User: The surface this nanobody covers takes in one side of a helix, the following loop and neighboring strands. The target is a UPF0395 family protein from Halobacteria.

Target sequence: MPSRDFSGREVVKALTKNRFLIVDRTGSHVKLRYEHPTNDEDIRVVSVPMHDRIDTGTLRSIAEQSGARDFDAFCAWIDRHR

Starting binder: EVQLVESGGGLVQPGGSLRLSCAASGFTFSEYQMGWFRQAPGQEREFVAWIYSDDGSTYYSDSAKGRFTISRDNAKNTVYLQMNSLKPEDTGVYFCAKYDLGSDDSDDDMSWGQGTQVTVSS

The predicted pose of the binder on its target:
């Protein structure tokens, strides 16, 4: 089973390795925007709380916003790129 | 050692133009997305523009869209921000930025330059 225990910093770091751009750093949240390189209608916006540990419900919401269809695959990918 | 050195800031009247430059060293410039952020007194740094390393596509904040143009010259390790139709609201310190993706001992996931002051005032 992949880890589900990540900090906001770890999630942001992993997302920026997959074309997500940091577009807002306000308060305790970082907003990222992804634009697909060949389909300009595929735009994803993700908000990540910069907590030391993101609760699982929030992490599922982040996975969904990022376009992930499989939560465990999303977590495995974050774990590999953190 | 990563270094980002911004230049080209100054005092300009509303409606004026400035071109900012960021000279980069200490990393393989062509592999990194480059960006511009700005900070007005008493406010958080806010996003202005990004340019992707792979295809050179760009993304702008709502306030920059249509007035500012980010570009890069990989041969000169330099990223630019052409600012037109400047407004007093654009006043602030402008920072060049890149992701700091390989370091785990930084509190910030980005590398910043020292900044260059832009003041738009009549």
């Amino acid at each position: 089973m992949p880890s589900r225990d990540f900090s906001g910093r770890e999630v942001v770091k992993a997302l920026t390795k997959n074309r997500f751009l940091i577009v807002d750093r306000t308060g305790s949240h970082v907003k990222l925007r992804y634009e697909h390189p060949t389909n300009d209608e595929d735009i994803r916006v993700v908000s990540v709380p910069m907590h030391d540990r993101i609760d699982t419900g929030t992490l599922r919401s982040i996975a969904e916003q990022s376009g992930a269809r499989d939560f465990d695959a999303f977590c495995a990918w974050i774990d590999r790129h953190r | 050692e990563v270094q980002l050195v911004e230049s080209g800031g100054g005092l300009v009247q509303p409606g004026g133009s400035l071109r900012l430059s960021c000279a980069a060293s200490g990393f393989t410039f062509s592999e990194y997305q480059m960006g511009w952020f700005r900070q007005a007194p008493g406010q958080e740094r806010e996003f202005v523009a990004w340019i992707y390393s792979d295809d050179g596509s760009t993304y702008y904040s709502d306030s920059a869209k249509g007035r500012f143009t980010i570009s890069r010259d990989n041969a000169k390790n330099t990223v630019y921000l052409q600012m037109n139709s400047l407004k007093p609201e654009d006043t602030g310190v402008y920072f060049c930025a890149k992701y700091d993706l390989g370091s785990d001992d930084s509190d910030d996931d980005m590398s910043w330059g020292q900044g260059t002051q832009v003041t738009v005032s009549s």

How are mutations judged?

Reply: Every structure and outcome comes from computational prediction, with nothing measured in a lab. Each trial mutates the template, the best binder so far, and is compared with it. Numbering is sequential along each chain, with no antibody scheme.

User: Should I prioritize Y52Q when choosing binders to make?

Reply: No, predicted binding falls. In the binder's CDR2 loop, Y52 rests against target R19 and L21 and hydrogen-bonds to the R19 backbone. The glutamine variant cannot be placed reliably, perhaps because it lacks the ring's broad packing surface.

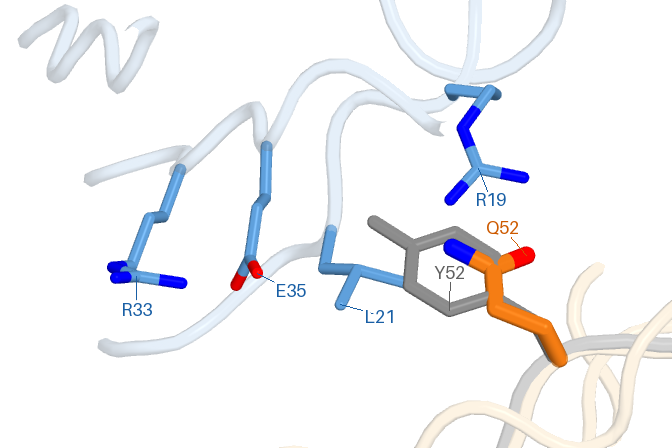
Y52Q is overlaid on the template's pose near target R19 and L21, with the old side chain gray, the new one orange and target residues blue. Here and below, any dashes link polar atoms that lie close in one sampled model; the text follows the consensus of the predictions, so the two can differ.

User: True or false: D54Y would cost some predicted binding.

Reply: True, binding is predicted to decline. D54 in CDR2 forms a salt bridge with target R19, which neutral tyrosine cannot replace. That may explain why the variant's position is uncertain.

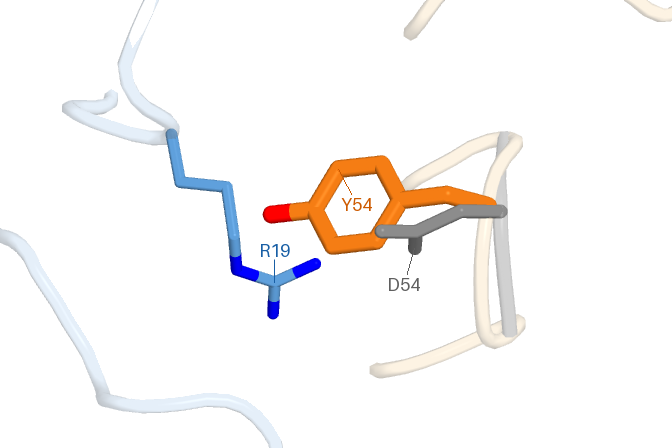
D54Y is overlaid on the template's pose beside target R19.

User: Would L101Q be a gain or a loss?

Reply: A predicted loss. L101 in CDR3 lies against T16 and K17 of the target helix, while glutamine yields no dependable arrangement. This spot probably prefers more nonpolar surface than an amide offers.

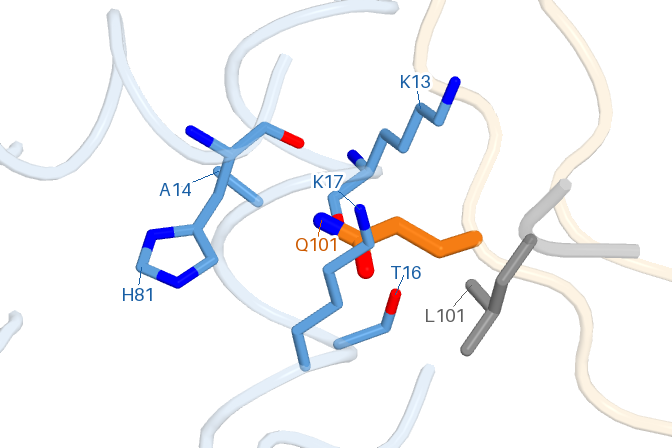
L101Q appears on the template's pose near target K13, T16 and K17.

User: Should Q33P be considered a downgrade from the template?

Reply: No, it is a large predicted upgrade and becomes the template. Q33 in CDR1 has no consistent partner, whereas proline meets target L21, although binder Y59 loses its hydrogen bond to target R33. Proline's compact nonpolar ring plausibly suits leucine and may also stiffen the loop.

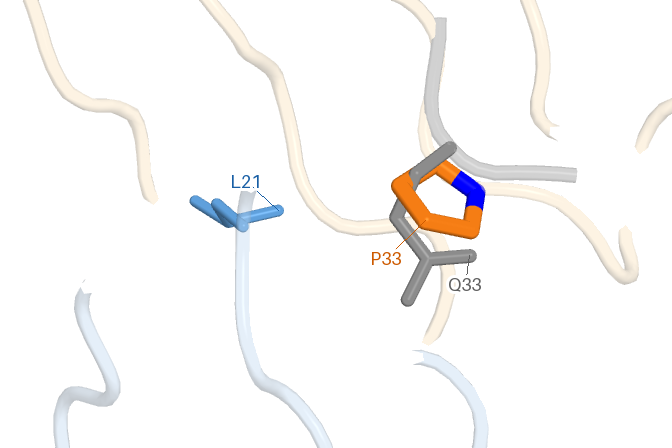
Q33P is shown beside target L21.

User: What does S103Y do to the strength of the complex?

Reply: It greatly weakens the modelled complex. In the template, the backbone of CDR3's S103 hydrogen-bonds to target R9, but tyrosine makes no lasting contact. Its bulk may prevent the loop shape that bond requires.

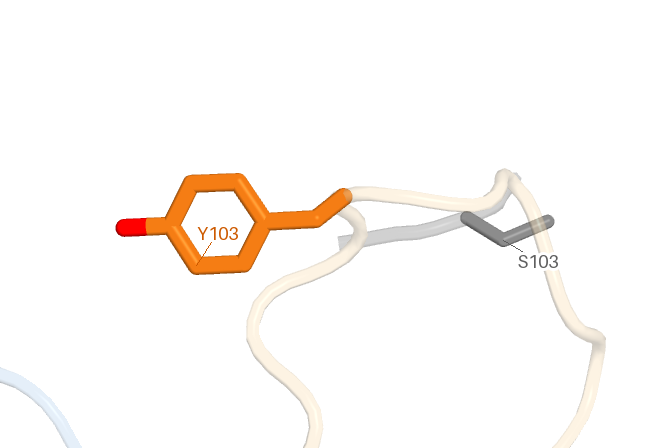
S103Y is shown with the template laid onto the new pose and no target residue close enough to draw.

User: Assume Y52N is introduced. Is binding predicted to drop?

Reply: Yes, it is predicted to drop sharply. Binder Y52 now hydrogen-bonds to the backbones of target R19 and E35 while covering R19 and L21. Asparagine leaves the pose unresolved, and is probably too short to span these partners.

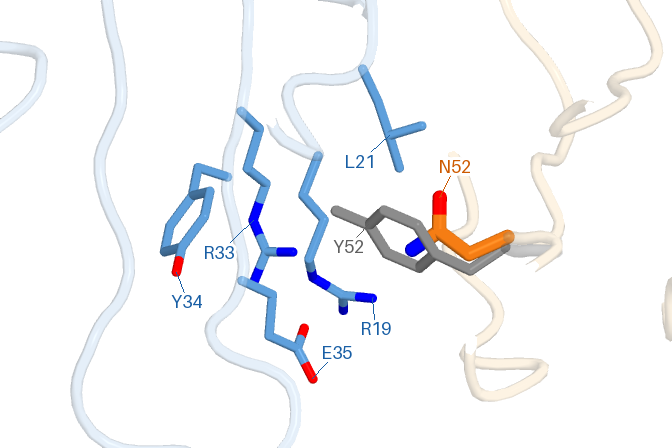
Y52N is overlaid on the template's pose near target R19, L21 and E35.

User: Should I prioritize D55E?

Reply: No, expected binding falls. The template's D55, in CDR2, forms a salt bridge with target R19, while glutamate finds no stable partner. Since the charge is unchanged, the extra carbon probably misplaces the acid group.

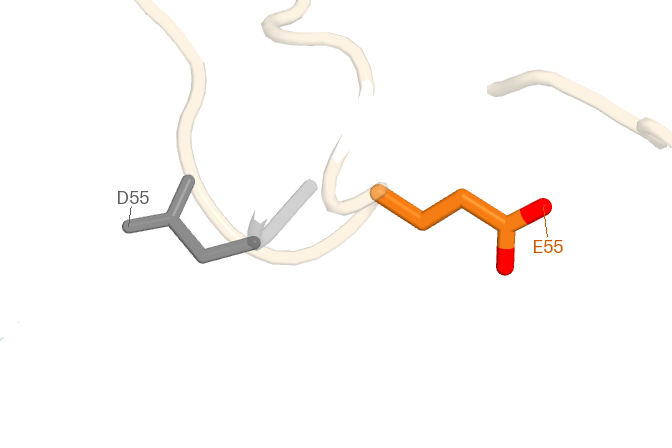
D55E is shown with the template laid onto the new pose and no target residue within drawing range.

User: True or false: L101Y would cost some predicted binding.

Reply: False, it gains predicted binding and is carried forward. In this template, L101 touches target R9 and K13, and its backbone hydrogen-bonds to K13. Tyrosine instead lies along target T16 and K17 and hydrogen-bonds to the T16 backbone, while binder E44 picks up contact with target T26. A ring with a polar tip seems to suit this partly polar helix face.

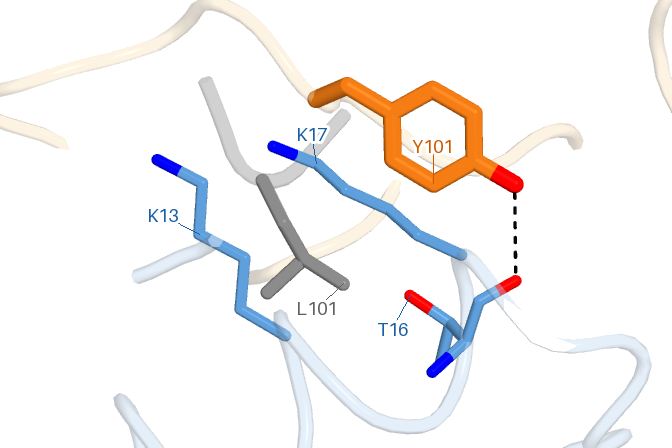
L101Y is shown near target K13, T16 and K17, with the template laid onto the new pose.

User: Would Y52D be a gain or a loss?

Reply: A large predicted loss. Aspartate gives no trustworthy pose, even with positively charged target R19 nearby. Opposite charge apparently cannot make up for tyrosine's packing and backbone hydrogen bonds.

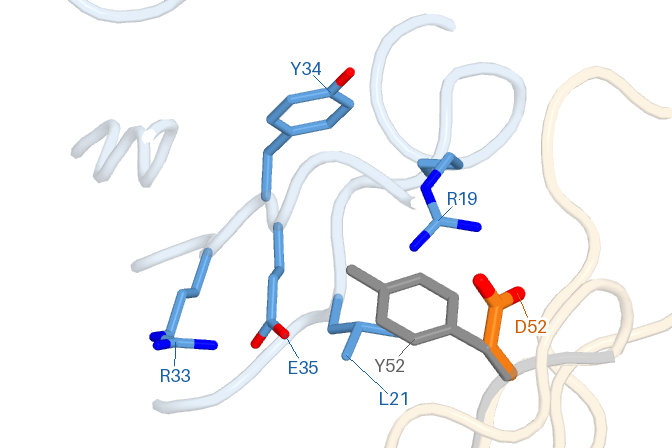
Y52D appears on the template's pose near target R19, L21 and E35.

User: On the template carrying Y101, does Y52N count as a downgrade?

Reply: Yes, again a severe predicted downgrade. The binder has no reliable placement, suggesting that the CDR3 tyrosine cannot compensate for removing the ring from target R19 and L21.

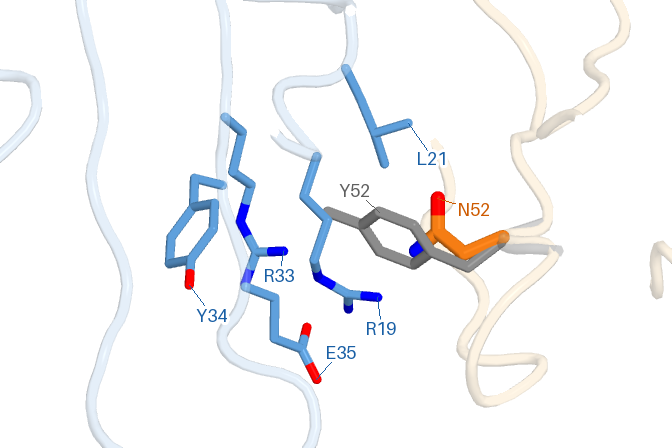
Y52N is overlaid on this template's pose beside target R19, L21 and E35.

User: What does Y52R do to the strength of the complex?

Reply: It is predicted to weaken it greatly. Arginine has ample reach, yet no clear pose emerges. It lacks tyrosine's aromatic ring and may also repel target R19.

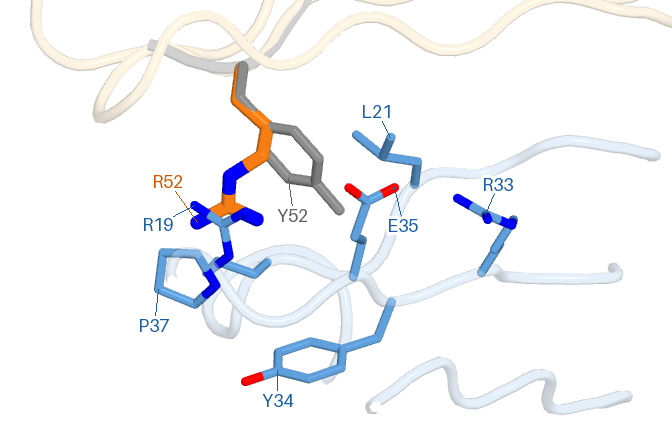
Y52R appears on the template's pose near target R19, L21, E35 and P37.

User: Assume D109V is introduced. Is binding predicted to drop?

Reply: Yes, a steep drop is predicted. D109 in CDR3 only grazes target R9, V12 and K13, yet valine leaves the binder's placement uncertain. Such faint contacts do not explain the loss, though valine's branching next to the backbone might distort the loop.

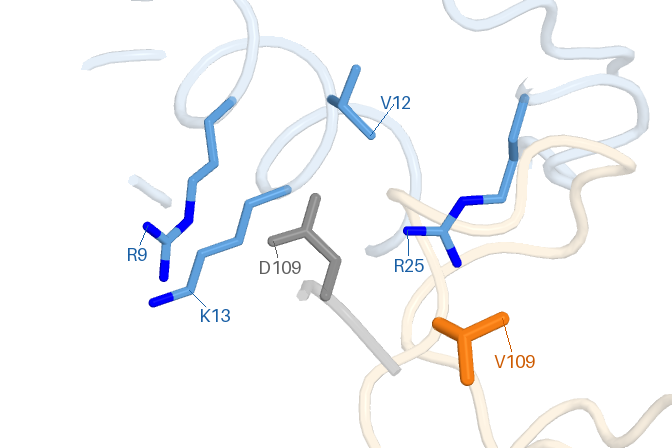
D109V is overlaid on the template's pose near target R9, V12 and K13.

User: Should I prioritize D105F?

Reply: No, computed binding falls a long way. D105 in CDR3 has no persistent target contact, and the variant has no convincing pose. The contacts offer no explanation, although a change in loop shape is possible.

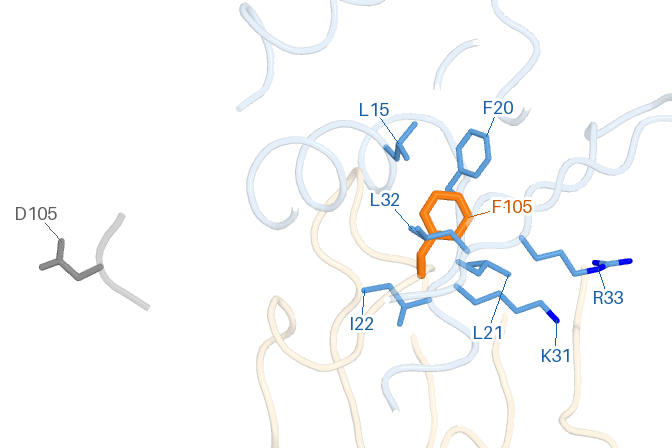
D105F appears on the template's pose near target F20, L21 and I22.

User: True or false: P33Y would cost some predicted binding.

Reply: True, much of the predicted binding is lost. P33 just brushes target L21 in this template, while tyrosine presses against R19 and L21. Hydrogen bonds appear from binder Y59 to target R33 and from the binder's D107 backbone to target R9. However, binder Y52 loses its bond to the target's E35 backbone, and binder D108 its salt bridge with target R25. The larger ring may displace more valuable contacts than it adds.

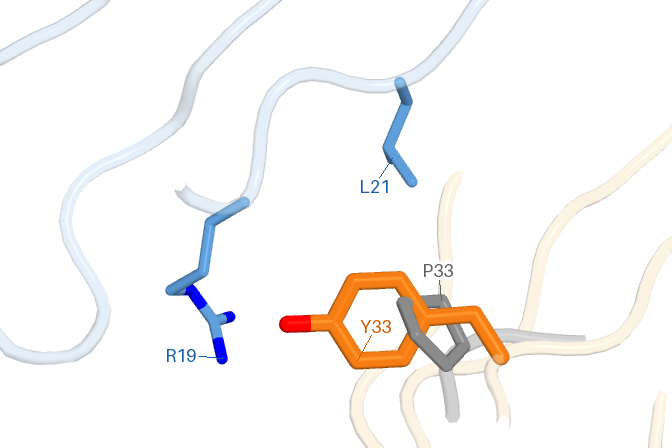
P33Y is shown beside target R19 and L21.

User: Would P33D be a gain or a loss?

Reply: A heavy predicted loss. With aspartate, the complex has no well-defined arrangement. Placing a charge beside nonpolar target L21 and releasing proline's backbone constraint could both contribute.

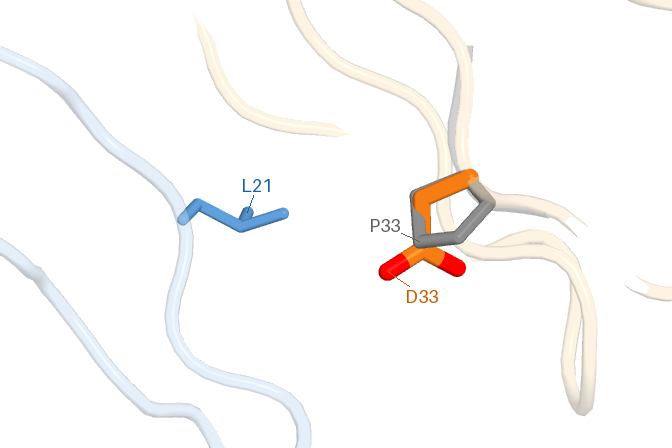
P33D is overlaid on the template's pose beside target L21.

User: Should D109L be considered a downgrade?

Reply: No, it is a predicted upgrade and becomes the template. Where aspartate skims target R9, V12 and K13, leucine settles against them. Binder P33 also firms up against target L21, and binder Y101 gains contact with target K13 and a hydrogen bond to T16, while binder E44 leaves target T26. Leucine reaches farther than valine and branches farther from the backbone, which may explain their opposite outcomes.

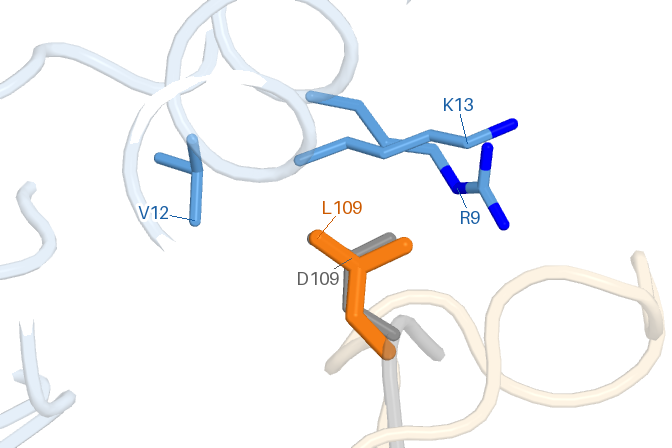
D109L is shown with target R9, V12 and K13.

User: What does W50F do to the strength of the complex?

Reply: It weakens the predicted complex. W50 in CDR2 covers target L21 and hydrogen-bonds to the I22 backbone. Phenylalanine touches target L21, V23 and R33 but has no ring NH to donate that bond, a likely cost.

Elsewhere, binder Y99 trades target T16 for L21 and loses its bond to the F20 backbone. Binder Y101 leaves target K13, and binder L109 reaches target I22.

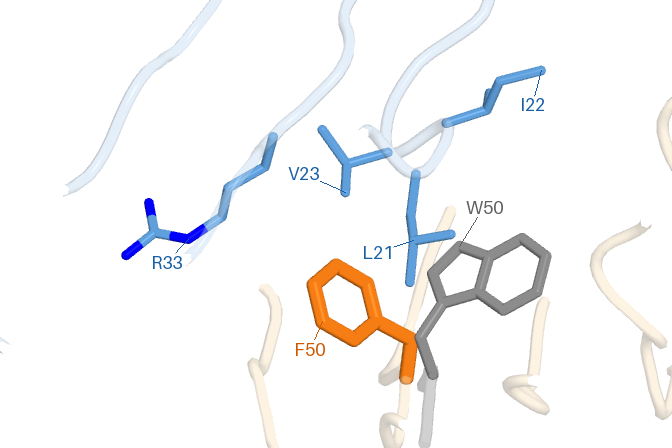
W50F is shown with target L21, I22, V23 and R33.

User: Assume D55Y is introduced. Is binding predicted to drop?

Reply: Yes, it is predicted to drop greatly. Binder D55's salt bridge to target R19 disappears, and tyrosine holds no contact in its place. Together with D55E, this suggests that both charge and short length matter.

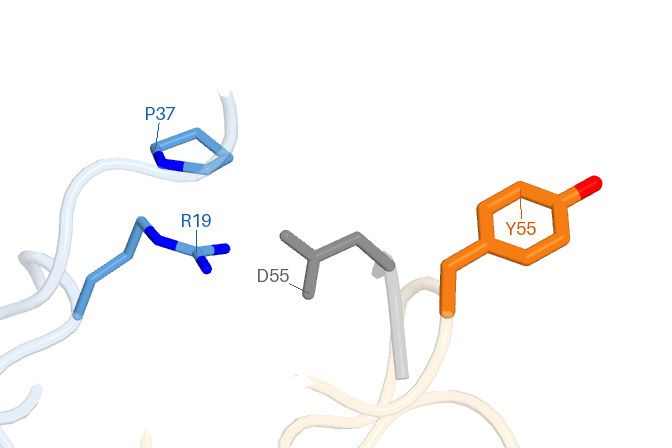
D55Y is shown near target R19 and P37.

User: Should I prioritize D108L?

Reply: There is no particular reason to, as predicted binding is about the same, so the template keeps D108. This CDR3 residue hydrogen-bonds through its backbone to target R25, whereas leucine leans against R25 and V30. The new packing may roughly offset the lost bond.

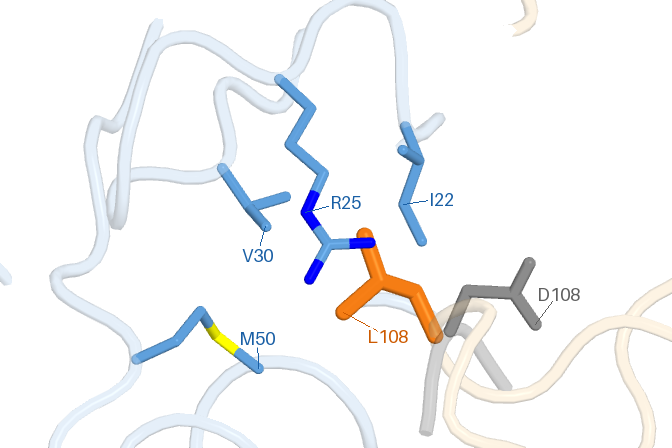
D108L is shown near target I22, R25, V30 and M50.

User: Which design is best overall?

Reply: The one carrying Q33P, L101Y and D109L. It is predicted to bind far better than the start, with a confidently modelled interface.

Final binder: EVQLVESGGGLVQPGGSLRLSCAASGFTFSEYPMGWFRQAPGQEREFVAWIYSDDGSTYYSDSAKGRFTISRDNAKNTVYLQMNSLKPEDTGVYFCAKYDYGSDDSDDLMSWGQGTQVTVSS

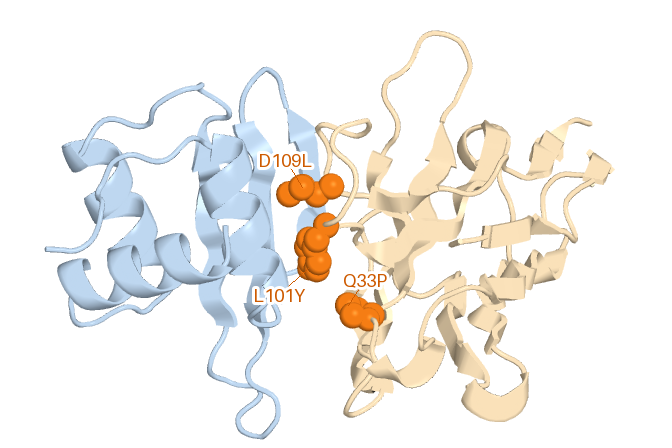
The whole final complex shows the target in pale blue, the binder in pale orange and side chains that differ from the start as orange spheres.

User: What does this target want from a binder?

Reply: Along the target's R19 to V23 stretch, the predictions favor aromatic side chains that both pack and hydrogen-bond to backbone, namely binder W50 and Y52. Binder F47, Y59, Y99 and M110 also cover this stretch, though no trial tests them. Target R19 appears to want aspartates at binder positions 54 and 55, and target L21 a compact proline at 33.

Against the helix, the predictions favor tyrosine at binder position 101, leucine at 109 and a small serine at 103, whose backbone joins binder D104 in engaging target R9. Binder position 108 accepts aspartate or leucine.

They disfavor trading the binder's Y52 ring for polar or charged nonaromatic side chains, removing W50's donor, lengthening D55, or swapping D54 or D55 for tyrosine. They also argue against tyrosine or aspartate at 33, glutamine at 101, bulky rings at 103 or 105, and valine at 109.